User: The target is 7,8-dihydro-8-oxoguanine triphosphatase: MSRKVQAELVTMCMVYEGDRVLVQDRVDPGWPGVAFPGGHVEPEETFTEAAAREVYEETGLKIVSPKLCGVKERLDRDGSRYIVFLYKCDEFSGELRSCDEGENRWVERADLESMKLADTMYELLPVFFEDSYSEFFLRRGDNGEVQELRLL

The starting minibinder is: GLTAEEIMAAVRERLSEYMPKDEVDKFMSRAERHLGSGDEKENLDIIVKRAKFQILRAIYKRR

Co-folded model of the target and the binder:
């Protein structure tokens, strides 16, 4: 058997300035709610390049030197992995705009946990805010219920 | 079924078994704000799910 596995590679980036963070109010019925900008890694991109490109495409902001702060991983039933490379960044320029994916806006960091966050975003927040975590592992059961969730 | 008040009281009691009072108070304050911001039944389901996650975190930290 090949040691290679199928993987879906995604980035997500928390853009912040002091105690304010940039969020996206997603309208996609597949994953509605408040989340951070992100999307799939394109062929021939590094993960850092993909994070910056997705932020620019979705928000109009040009980020500088985003820092990898962790990884979200989901183990799928077929043995494949869904992998999100998690970035945070406090250096940026440009004018904020919204996109078809949803409305972008600045919110207070303290208010995040009061919002209607996209599925599993609430559980993911410690990876962005607490230096002791760098990994989020998720496995779902047959009905979409969370069977296992670990912060590492 | 249980009223919103009864569910919120149960959430506070359950969290108190695992978390310091100040952390429970912060959670409940955020939950009350969330509850008031939209559909009560949907928001209660979200609050309960978040409380279960905080309990899970507290249990793992004790290991």
């Amino acid at each position: 058997m090949s040691r290679k596995v199928q993987a879906e590679l995604v980035t997500m980036c928390m853009v912040y300035e002091g105690d304010r963070v940039l969020v996206q109010d997603r309208v996609d019925p597949g994953w509605p709610g408040v989340a951070f900008p992100g999307g799939h890694v394109e062929p021939e991109e590094t993960f850092t390049e993909a994070a910056a490109r997705e932020v620019y495409e979705e928000t109009g902001l040009k980020i500088v030197s985003p820092k990898l702060c962790g990884v979200k991983e989901r183990l799928d039933r077929d043995g494949s992995r869904y992998i999100v490379f998690l970035y945070k960044c406090d250096e940026f320029s440009g004018e904020l705009r919204s996109c078809d994916e949803g409305e972008n806006r600045w919110v207070e960091r303290a208010d995040l946990e009061s919002m209607k966050l996209a599925d599993t975003m609430y559980e993911l927040l410690p990876v962005f805010f607490e230096d002791s975590y760098s990994e989020f592992f998720l496995r779902r059961g047959d009905n979409g219920e969370v069977q296992e969730l670990r912060l590492l | 079924g249980l009223t919103a008040e009864e569910i919120m009281a149960a959430v506070r009691e359950r969290l108190s078994e695992y978390m310091p009072k100040d952390e429970v108070d912060k959670f409940m304050s955020r939950a009350e704000r969330h509850l008031g911001s939209g559909d009560e039944k949907e928001n209660l389901d979200i609050i309960v799910k978040r409380a279960k996650f905080q309990i899970l975190r507290a249990i793992y930290k004790r290991r």

All structures and binding effects here are computational predictions, not measurements.

Is predicted binding lost with Lys61Arg in the binder?

Reply: No, it is predicted to be preserved. Lys61, on the binder's third helix, only grazes the target's Tyr133, and arginine does the same. Exchanging one long, positive side chain for another probably matters little at such a marginal contact. The starting sequence remains the working design.

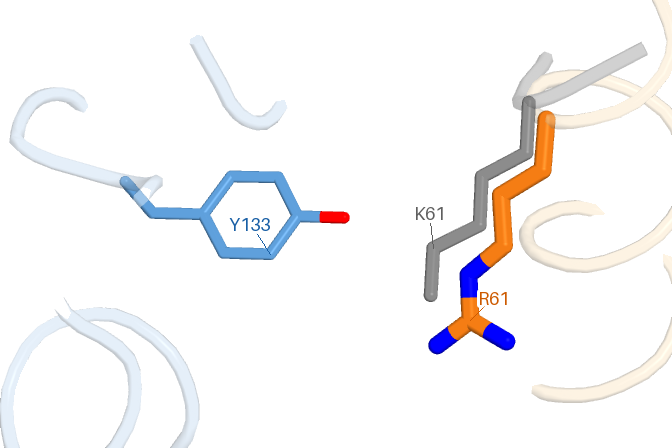
Lys61Arg is shown with the old side chain in gray, the new one in orange and the target's Tyr133 in blue. Throughout, dashed lines are the polar contacts of just the one model drawn; the text follows the consensus of the predictions, so the two can differ.

User: Is the effect of Arg50Tyr on modelled affinity positive, negative, or null?

Reply: Negative, by prediction. Arg50, on the binder's third helix, hydrogen-bonds to the backbone of the target's Glu113 and Met115 and rests against its Tyr122. The tyrosine mutant has no reliable bound pose. A single hydroxyl on a rigid ring probably cannot replace arginine's several hydrogen-bond donors, and Arg50 stays.

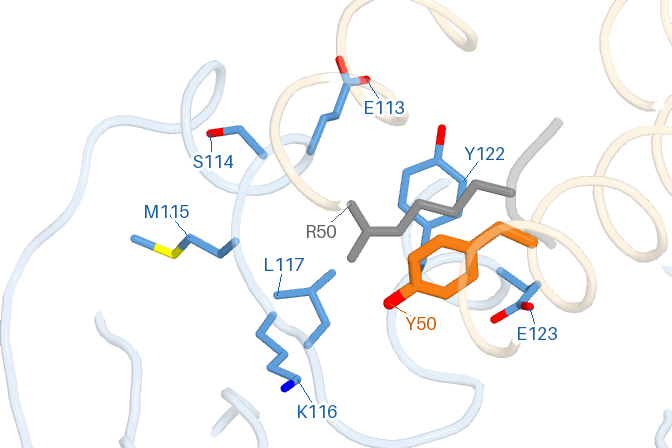
Arg50Tyr is shown with target residues including Glu113, Met115 and Tyr122.

User: What happens to affinity for the target when Ile46Met is introduced into the binder?

Reply: Predicted affinity falls. Ile46, also on the third helix, lies against the target's Lys116, whose long hydrocarbon stem can serve as a nonpolar surface. The mutant cannot be placed with confidence. Methionine is nonpolar too, but unbranched and more flexible, so isoleucine's compact shape may matter. The mutation is dropped.

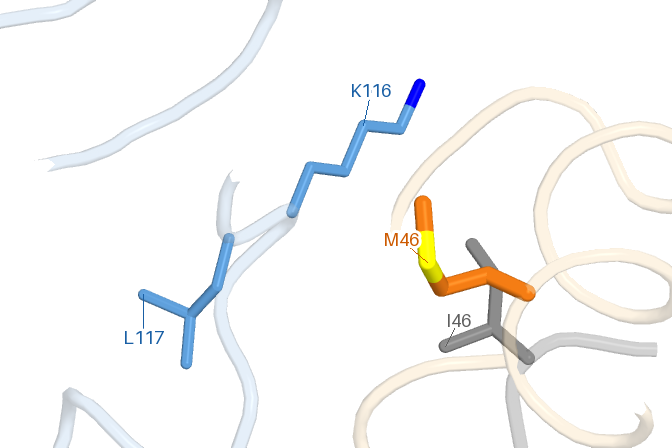
Ile46Met is shown with the target's Lys116 and Leu117.

User: Indicate whether Ile46Tyr raises, lowers, or preserves predicted binding.

Reply: It lowers predicted binding. Whereas isoleucine sits against the target's Lys116, tyrosine leaves the complex too uncertain for contacts to be assigned. Its large, flat ring may fit poorly in a space suited to a small branched group. Ile46 is kept.

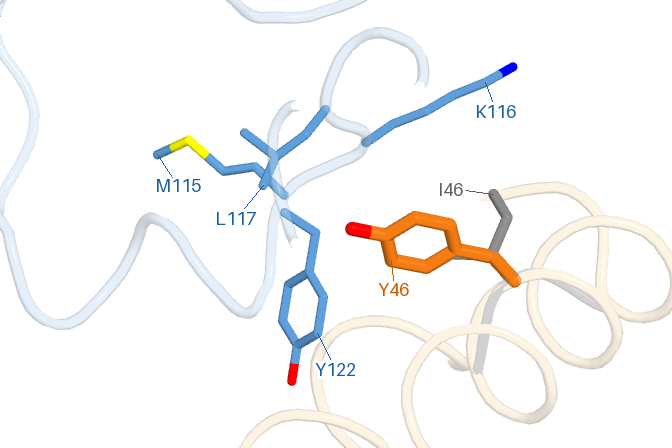
Ile46Tyr is overlaid on the working design's pose, with the target's Met115, Lys116, Leu117 and Tyr122.

User: Lys61Gly would impair recognition of the target. True?

Reply: Not true; recognition is predicted to stay steady. Lysine's faint touch on the target's Tyr133 disappears, and glycine makes no consistent contact. Since both arginine and glycine are tolerated, this side chain appears to contribute little. The working design is unchanged.

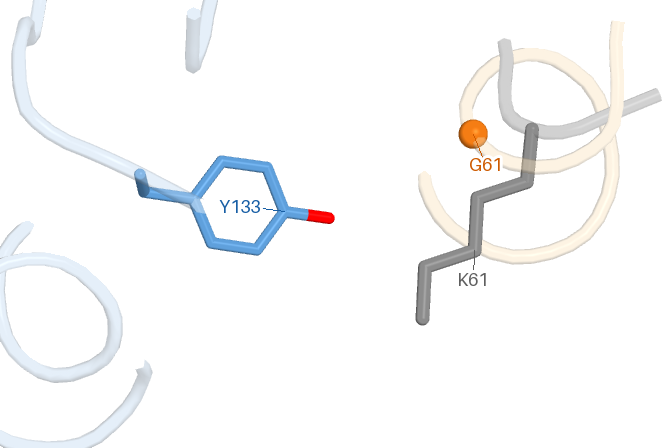
Lys61Gly is shown with the target's Tyr133.

User: Is binding expected to be lost with Arg50Phe?

Reply: Yes, computed binding declines, and no dependable pose emerges. Phenylalanine could in principle lie against the target's Tyr122, but its side chain cannot donate the hydrogen bonds that arginine makes to the target backbone. That is a likely cause, and arginine is retained.

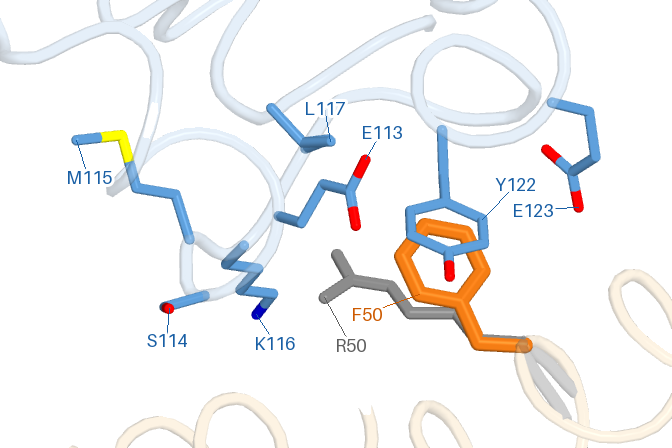
Arg50Phe is overlaid on the working design's pose, near the target's Glu113, Met115 and Tyr122.

User: Is the predicted effect of Arg50Trp on affinity positive, negative, or null?

Reply: The predicted effect is negative. Tryptophan has one ring NH to donate, but its bulky frame seems ill suited to reaching the backbone of both Glu113 and Met115 on the target, as arginine does. Its own contacts are uncertain, and it is not adopted.

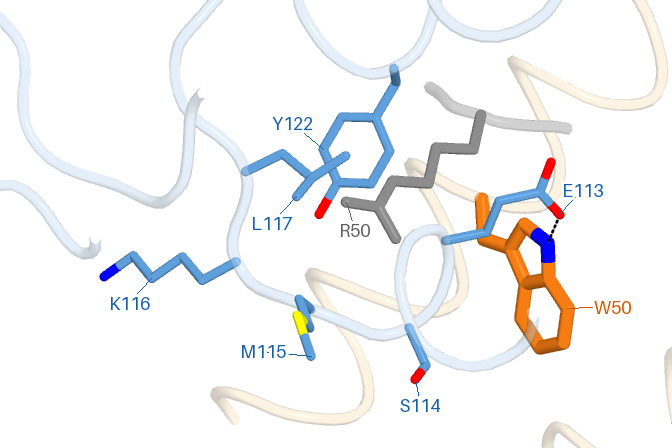
Arg50Trp is shown with the target's Glu113 through Leu117 and Tyr122.

User: What happens to affinity when the binder carries Arg50Ala?

Reply: Modelled affinity falls, with no trustworthy placement on the target. Alanine suits a helix, but its methyl group is too short and nonpolar to take over arginine's contacts. This suggests that crowding by rings is not the whole story at position 50, and that arginine's own interactions matter. Arg50 stays.

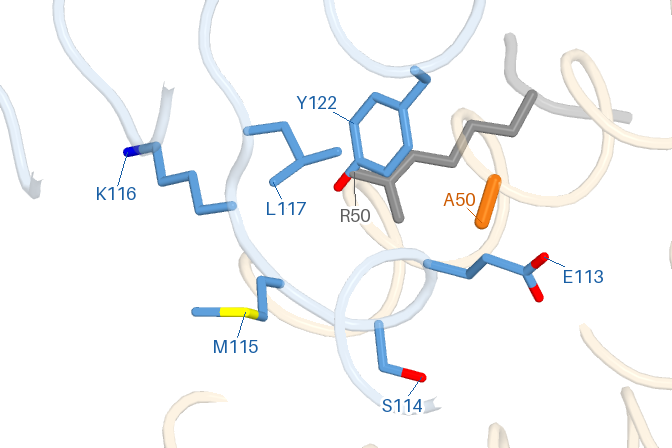
Arg50Ala is shown with target residues including Glu113, Met115 and Tyr122.

User: Indicate whether Arg50His raises, lowers, or preserves computed binding.

Reply: It lowers computed binding, and the bound arrangement is unresolved. Histidine can donate a hydrogen bond, but it is shorter than arginine and mostly neutral. Polarity alone is apparently not enough to engage the target backbone here, so the mutant is set aside.

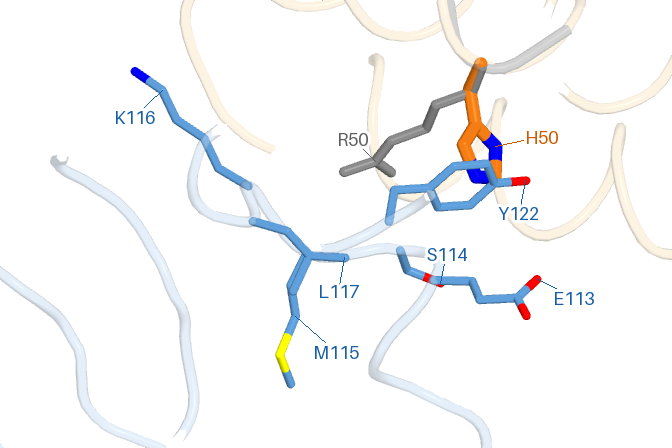
Arg50His is overlaid on the working design's pose, with the target's Glu113 through Leu117 and Tyr122.

User: Ile46Ser would impair recognition of the target. True?

Reply: True, recognition is predicted to be impaired. Small, polar serine offers little of the nonpolar surface that isoleucine sets against the target's Lys116, though its pose is too uncertain to confirm this. Taken with methionine and tyrosine, it suggests that position 46 needs both hydrophobicity and a particular shape. Isoleucine remains.

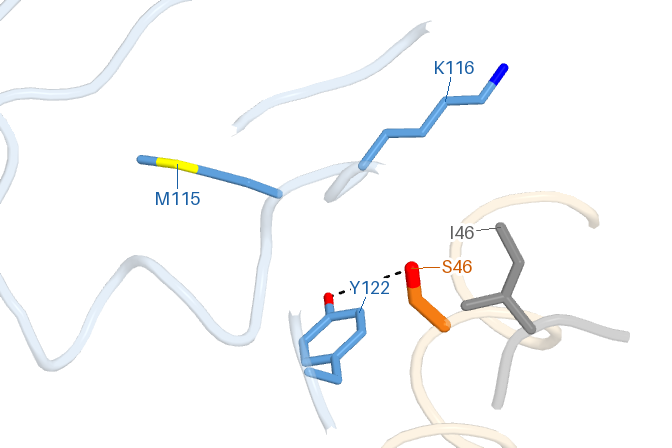
Ile46Ser is shown with the target's Met115, Lys116 and Tyr122.

User: Is predicted binding lost with Arg50Ile?

Reply: Yes, predicted binding declines, again without a reliable pose. Isoleucine's side chain cannot hydrogen-bond to the backbone of the target's Glu113 and Met115. Like the other replacements here, it lacks arginine's combination of reach, charge and donors, which plausibly explains their shared outcome. Arg50 is kept.

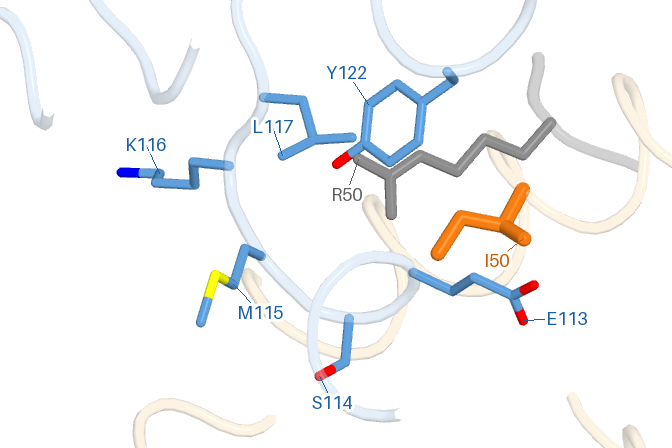
Arg50Ile is shown with target residues including Glu113, Met115 and Tyr122.

User: Is the effect of Arg30His on modelled affinity positive, negative, or null?

Reply: Positive, by prediction. Arg30, on the binder's second helix, lies against the target's Glu113 and forms a salt bridge with it. Histidine keeps the packing without the salt bridge, while the binder's Phe27 gains contact with the target's Tyr122. The shorter side chain may let this helix settle more favorably, and salt bridges open to water often contribute little. Arg30His joins the working design.

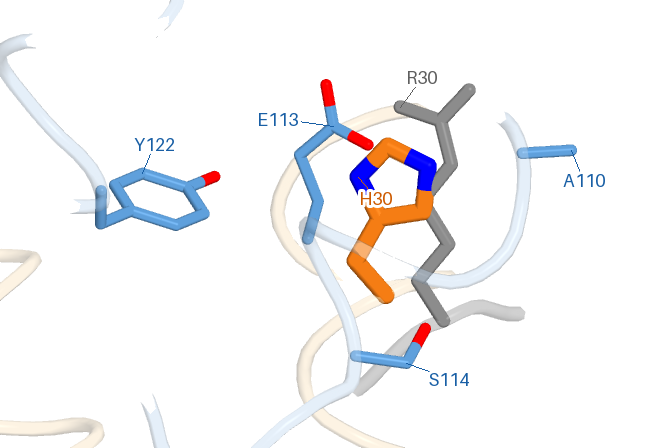
Arg30His is shown with the target's Ala110, Glu113, Ser114 and Tyr122.

User: What happens to affinity when Gln54Met is introduced into this working design?

Reply: Predicted affinity falls sharply. Gln54, on the third helix, hydrogen-bonds to the target's Tyr122 in the starting design, but in the working design it only brushes Tyr122 and Glu123. The methionine mutant has no convincing pose. Such light contacts do not explain so large a loss. Glutamine stays.

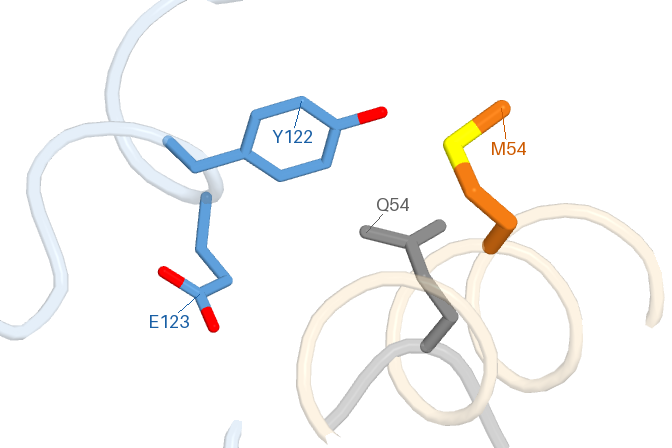
Gln54Met is shown with the target's Tyr122 and Glu123.

User: Indicate whether Phe53Asn raises, lowers, or preserves predicted binding.

Reply: It raises predicted binding. Phe53, on the third helix, presses against the target's Glu123, Val146 and Leu149. Asparagine gives up Val146, keeps the other two and adds a hydrogen bond to Glu123. Nearby, the binder's Leu56 loses its packing against the target's Gln147 and Glu148. An amide is probably a better neighbor for a charged carboxylate than a nonpolar ring is, enough to outweigh those losses. Phe53Asn is carried forward with Arg30His.

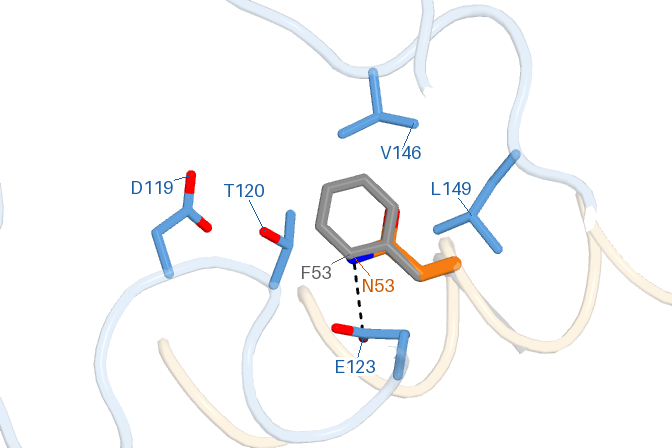
Phe53Asn is shown with target residues including Glu123, Val146 and Leu149.

User: Gln54Lys would impair recognition of the target. True?

Reply: True, recognition is predicted to be severely impaired. Glutamine only skims the target's Tyr122 and Glu123, and although lysine might seem a natural partner for that glutamate, the mutant cannot be reliably positioned. As with methionine, the contacts leave the size of the loss unexplained, though a neutral, polar amide may be needed here. Gln54 is retained.

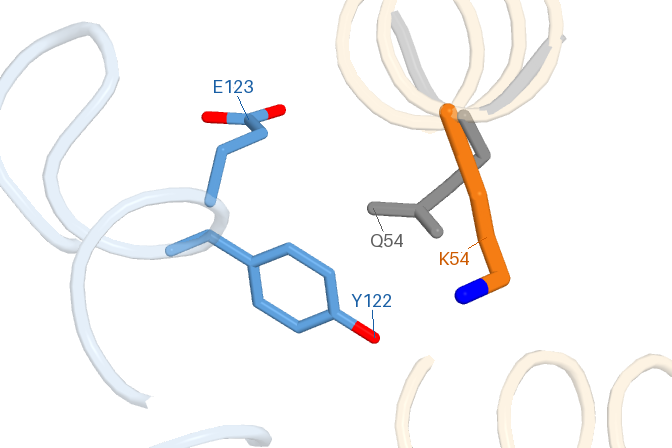
Gln54Lys is overlaid on the working design's pose, with the target's Tyr122 and Glu123.

User: Is binding expected to be lost with His34Leu?

Reply: No, a gain is predicted. His34, on the second helix, hydrogen-bonds to the backbone of the target's Ser114 and Met115 and lies against both, as well as Lys116. Leucine keeps only the packing with Ser114 and Lys116, and the binder's Glu42 stops packing against that lysine. The contacts alone do not explain the gain. Leucine may better suit the lysine's hydrocarbon stem, cost less to remove from water, or steady the helix. His34Leu enters the working design.

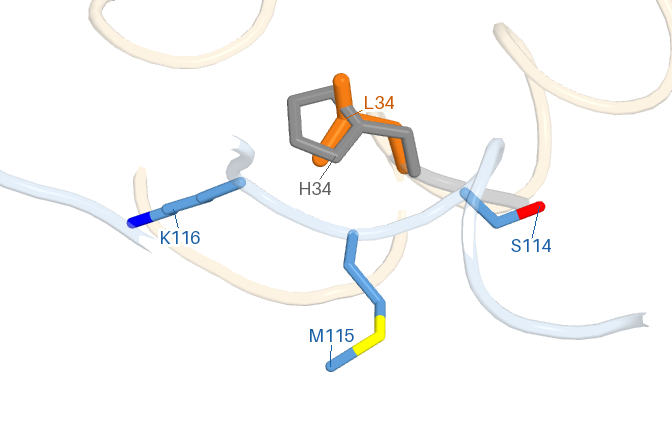
His34Leu is shown with the target's Ser114, Met115 and Lys116.

User: Is the predicted effect of Tyr60Met on affinity positive, negative, or null?

Reply: Essentially null, as modelled. Tyr60, late in the third helix, rests on the target's Glu148 and Arg150. Methionine keeps only Glu148, which the binder's Leu56 now also contacts. These changes may offset each other or simply matter little. The working design keeps tyrosine.

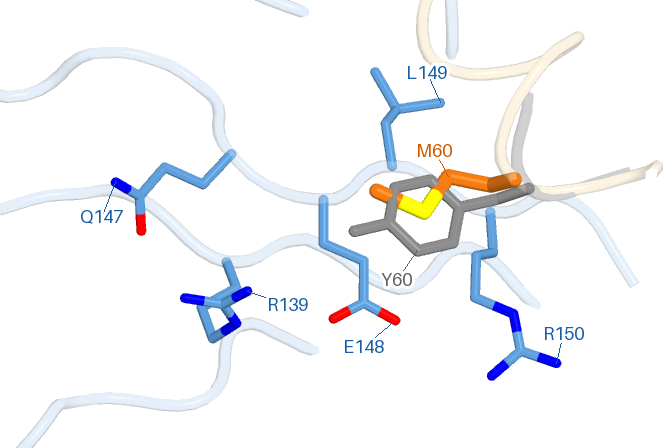
Tyr60Met is shown with the target's Arg139 and Gln147 through Arg150.

User: What happens to affinity when Asn43Gln is introduced into the binder?

Reply: Computed affinity holds steady. Asn43, early in the third helix, scarcely reaches the target's Lys116, and the longer glutamine does no more. The binder's Glu42 regains its packing against that lysine without evident benefit. Either amide seems acceptable at this peripheral site, and Asn43 stays.

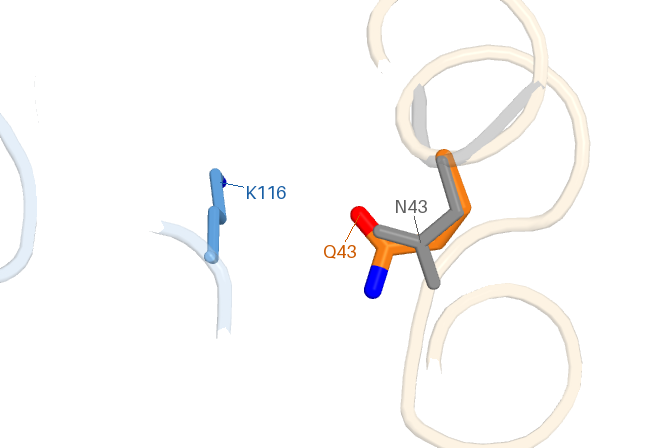
Asn43Gln is shown with the target's Lys116.

User: Indicate whether Tyr60Ala raises, lowers, or preserves modelled binding.

Reply: It preserves modelled binding. Tyrosine's packing against the target's Glu148 and Arg150 gives way to glancing contacts with Leu149 and Arg150, while the binder's Glu42 again settles against the target's Lys116. With methionine and alanine both tolerated, the ring appears dispensable. The mutation is not carried forward.

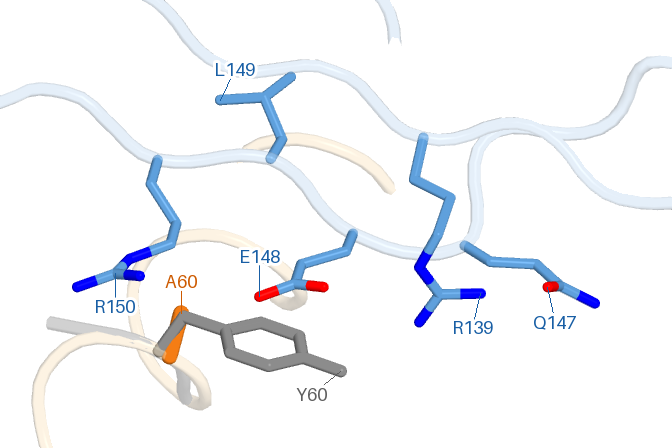
Tyr60Ala is shown with target residues including Glu148, Leu149 and Arg150.

User: Which design ranks highest overall?

Reply: The one combining Arg30His, Phe53Asn and His34Leu. Its predicted binding is far better than that of the starting design, and its interface is modelled with confidence.

Its sequence is: GLTAEEIMAAVRERLSEYMPKDEVDKFMSHAERLLGSGDEKENLDIIVKRAKNQILRAIYKRR

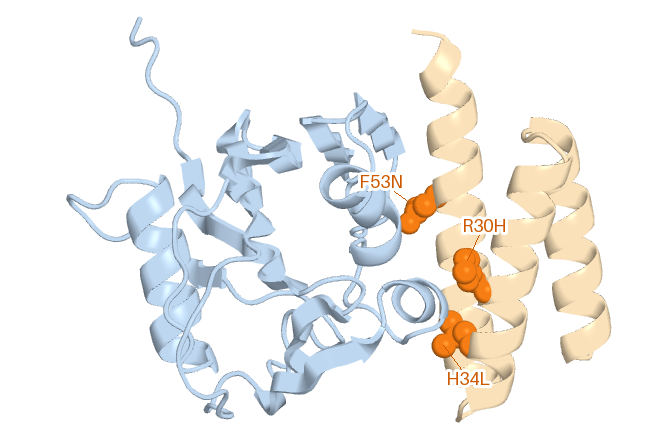
The whole final complex is shown with the target in pale blue, the binder in pale orange and the side chains that differ from the start as orange spheres.

User: What does this target want from a binder?

Reply: The predictions favor two helices that engage the target's Glu113 to Lys116 stretch and its Tyr122 and Glu123. On the binder, they favor arginine at 50 to hydrogen-bond to the target backbone, compact, branched isoleucine at 46 against the target's Lys116, and glutamine at 54 beside its Tyr122. They also prefer histidine at 30, which in the final design contacts the target's Glu113 and hydrogen-bonds to Ser114, nonpolar leucine at 34 against Ser114 and Lys116, and asparagine at 53 as a hydrogen-bond partner for Glu123.

Around these, the binder's Arg33, Glu42 and Lys49 form salt bridges with the target's Asp111, Lys116 and Asp119, respectively. The binder's Phe27 and Leu56 add packing, and its Arg57 hydrogen-bonds to the target's Tyr133, though no mutant tests these supporting positions. Binder positions 43, 60 and 61 tolerate the substitutions tried, without gain.

The predictions disfavor rings or shorter nonpolar side chains at 50, flexible, bulky or small polar replacements at 46, and above all methionine or lysine at 54, however light that glutamine's contacts look.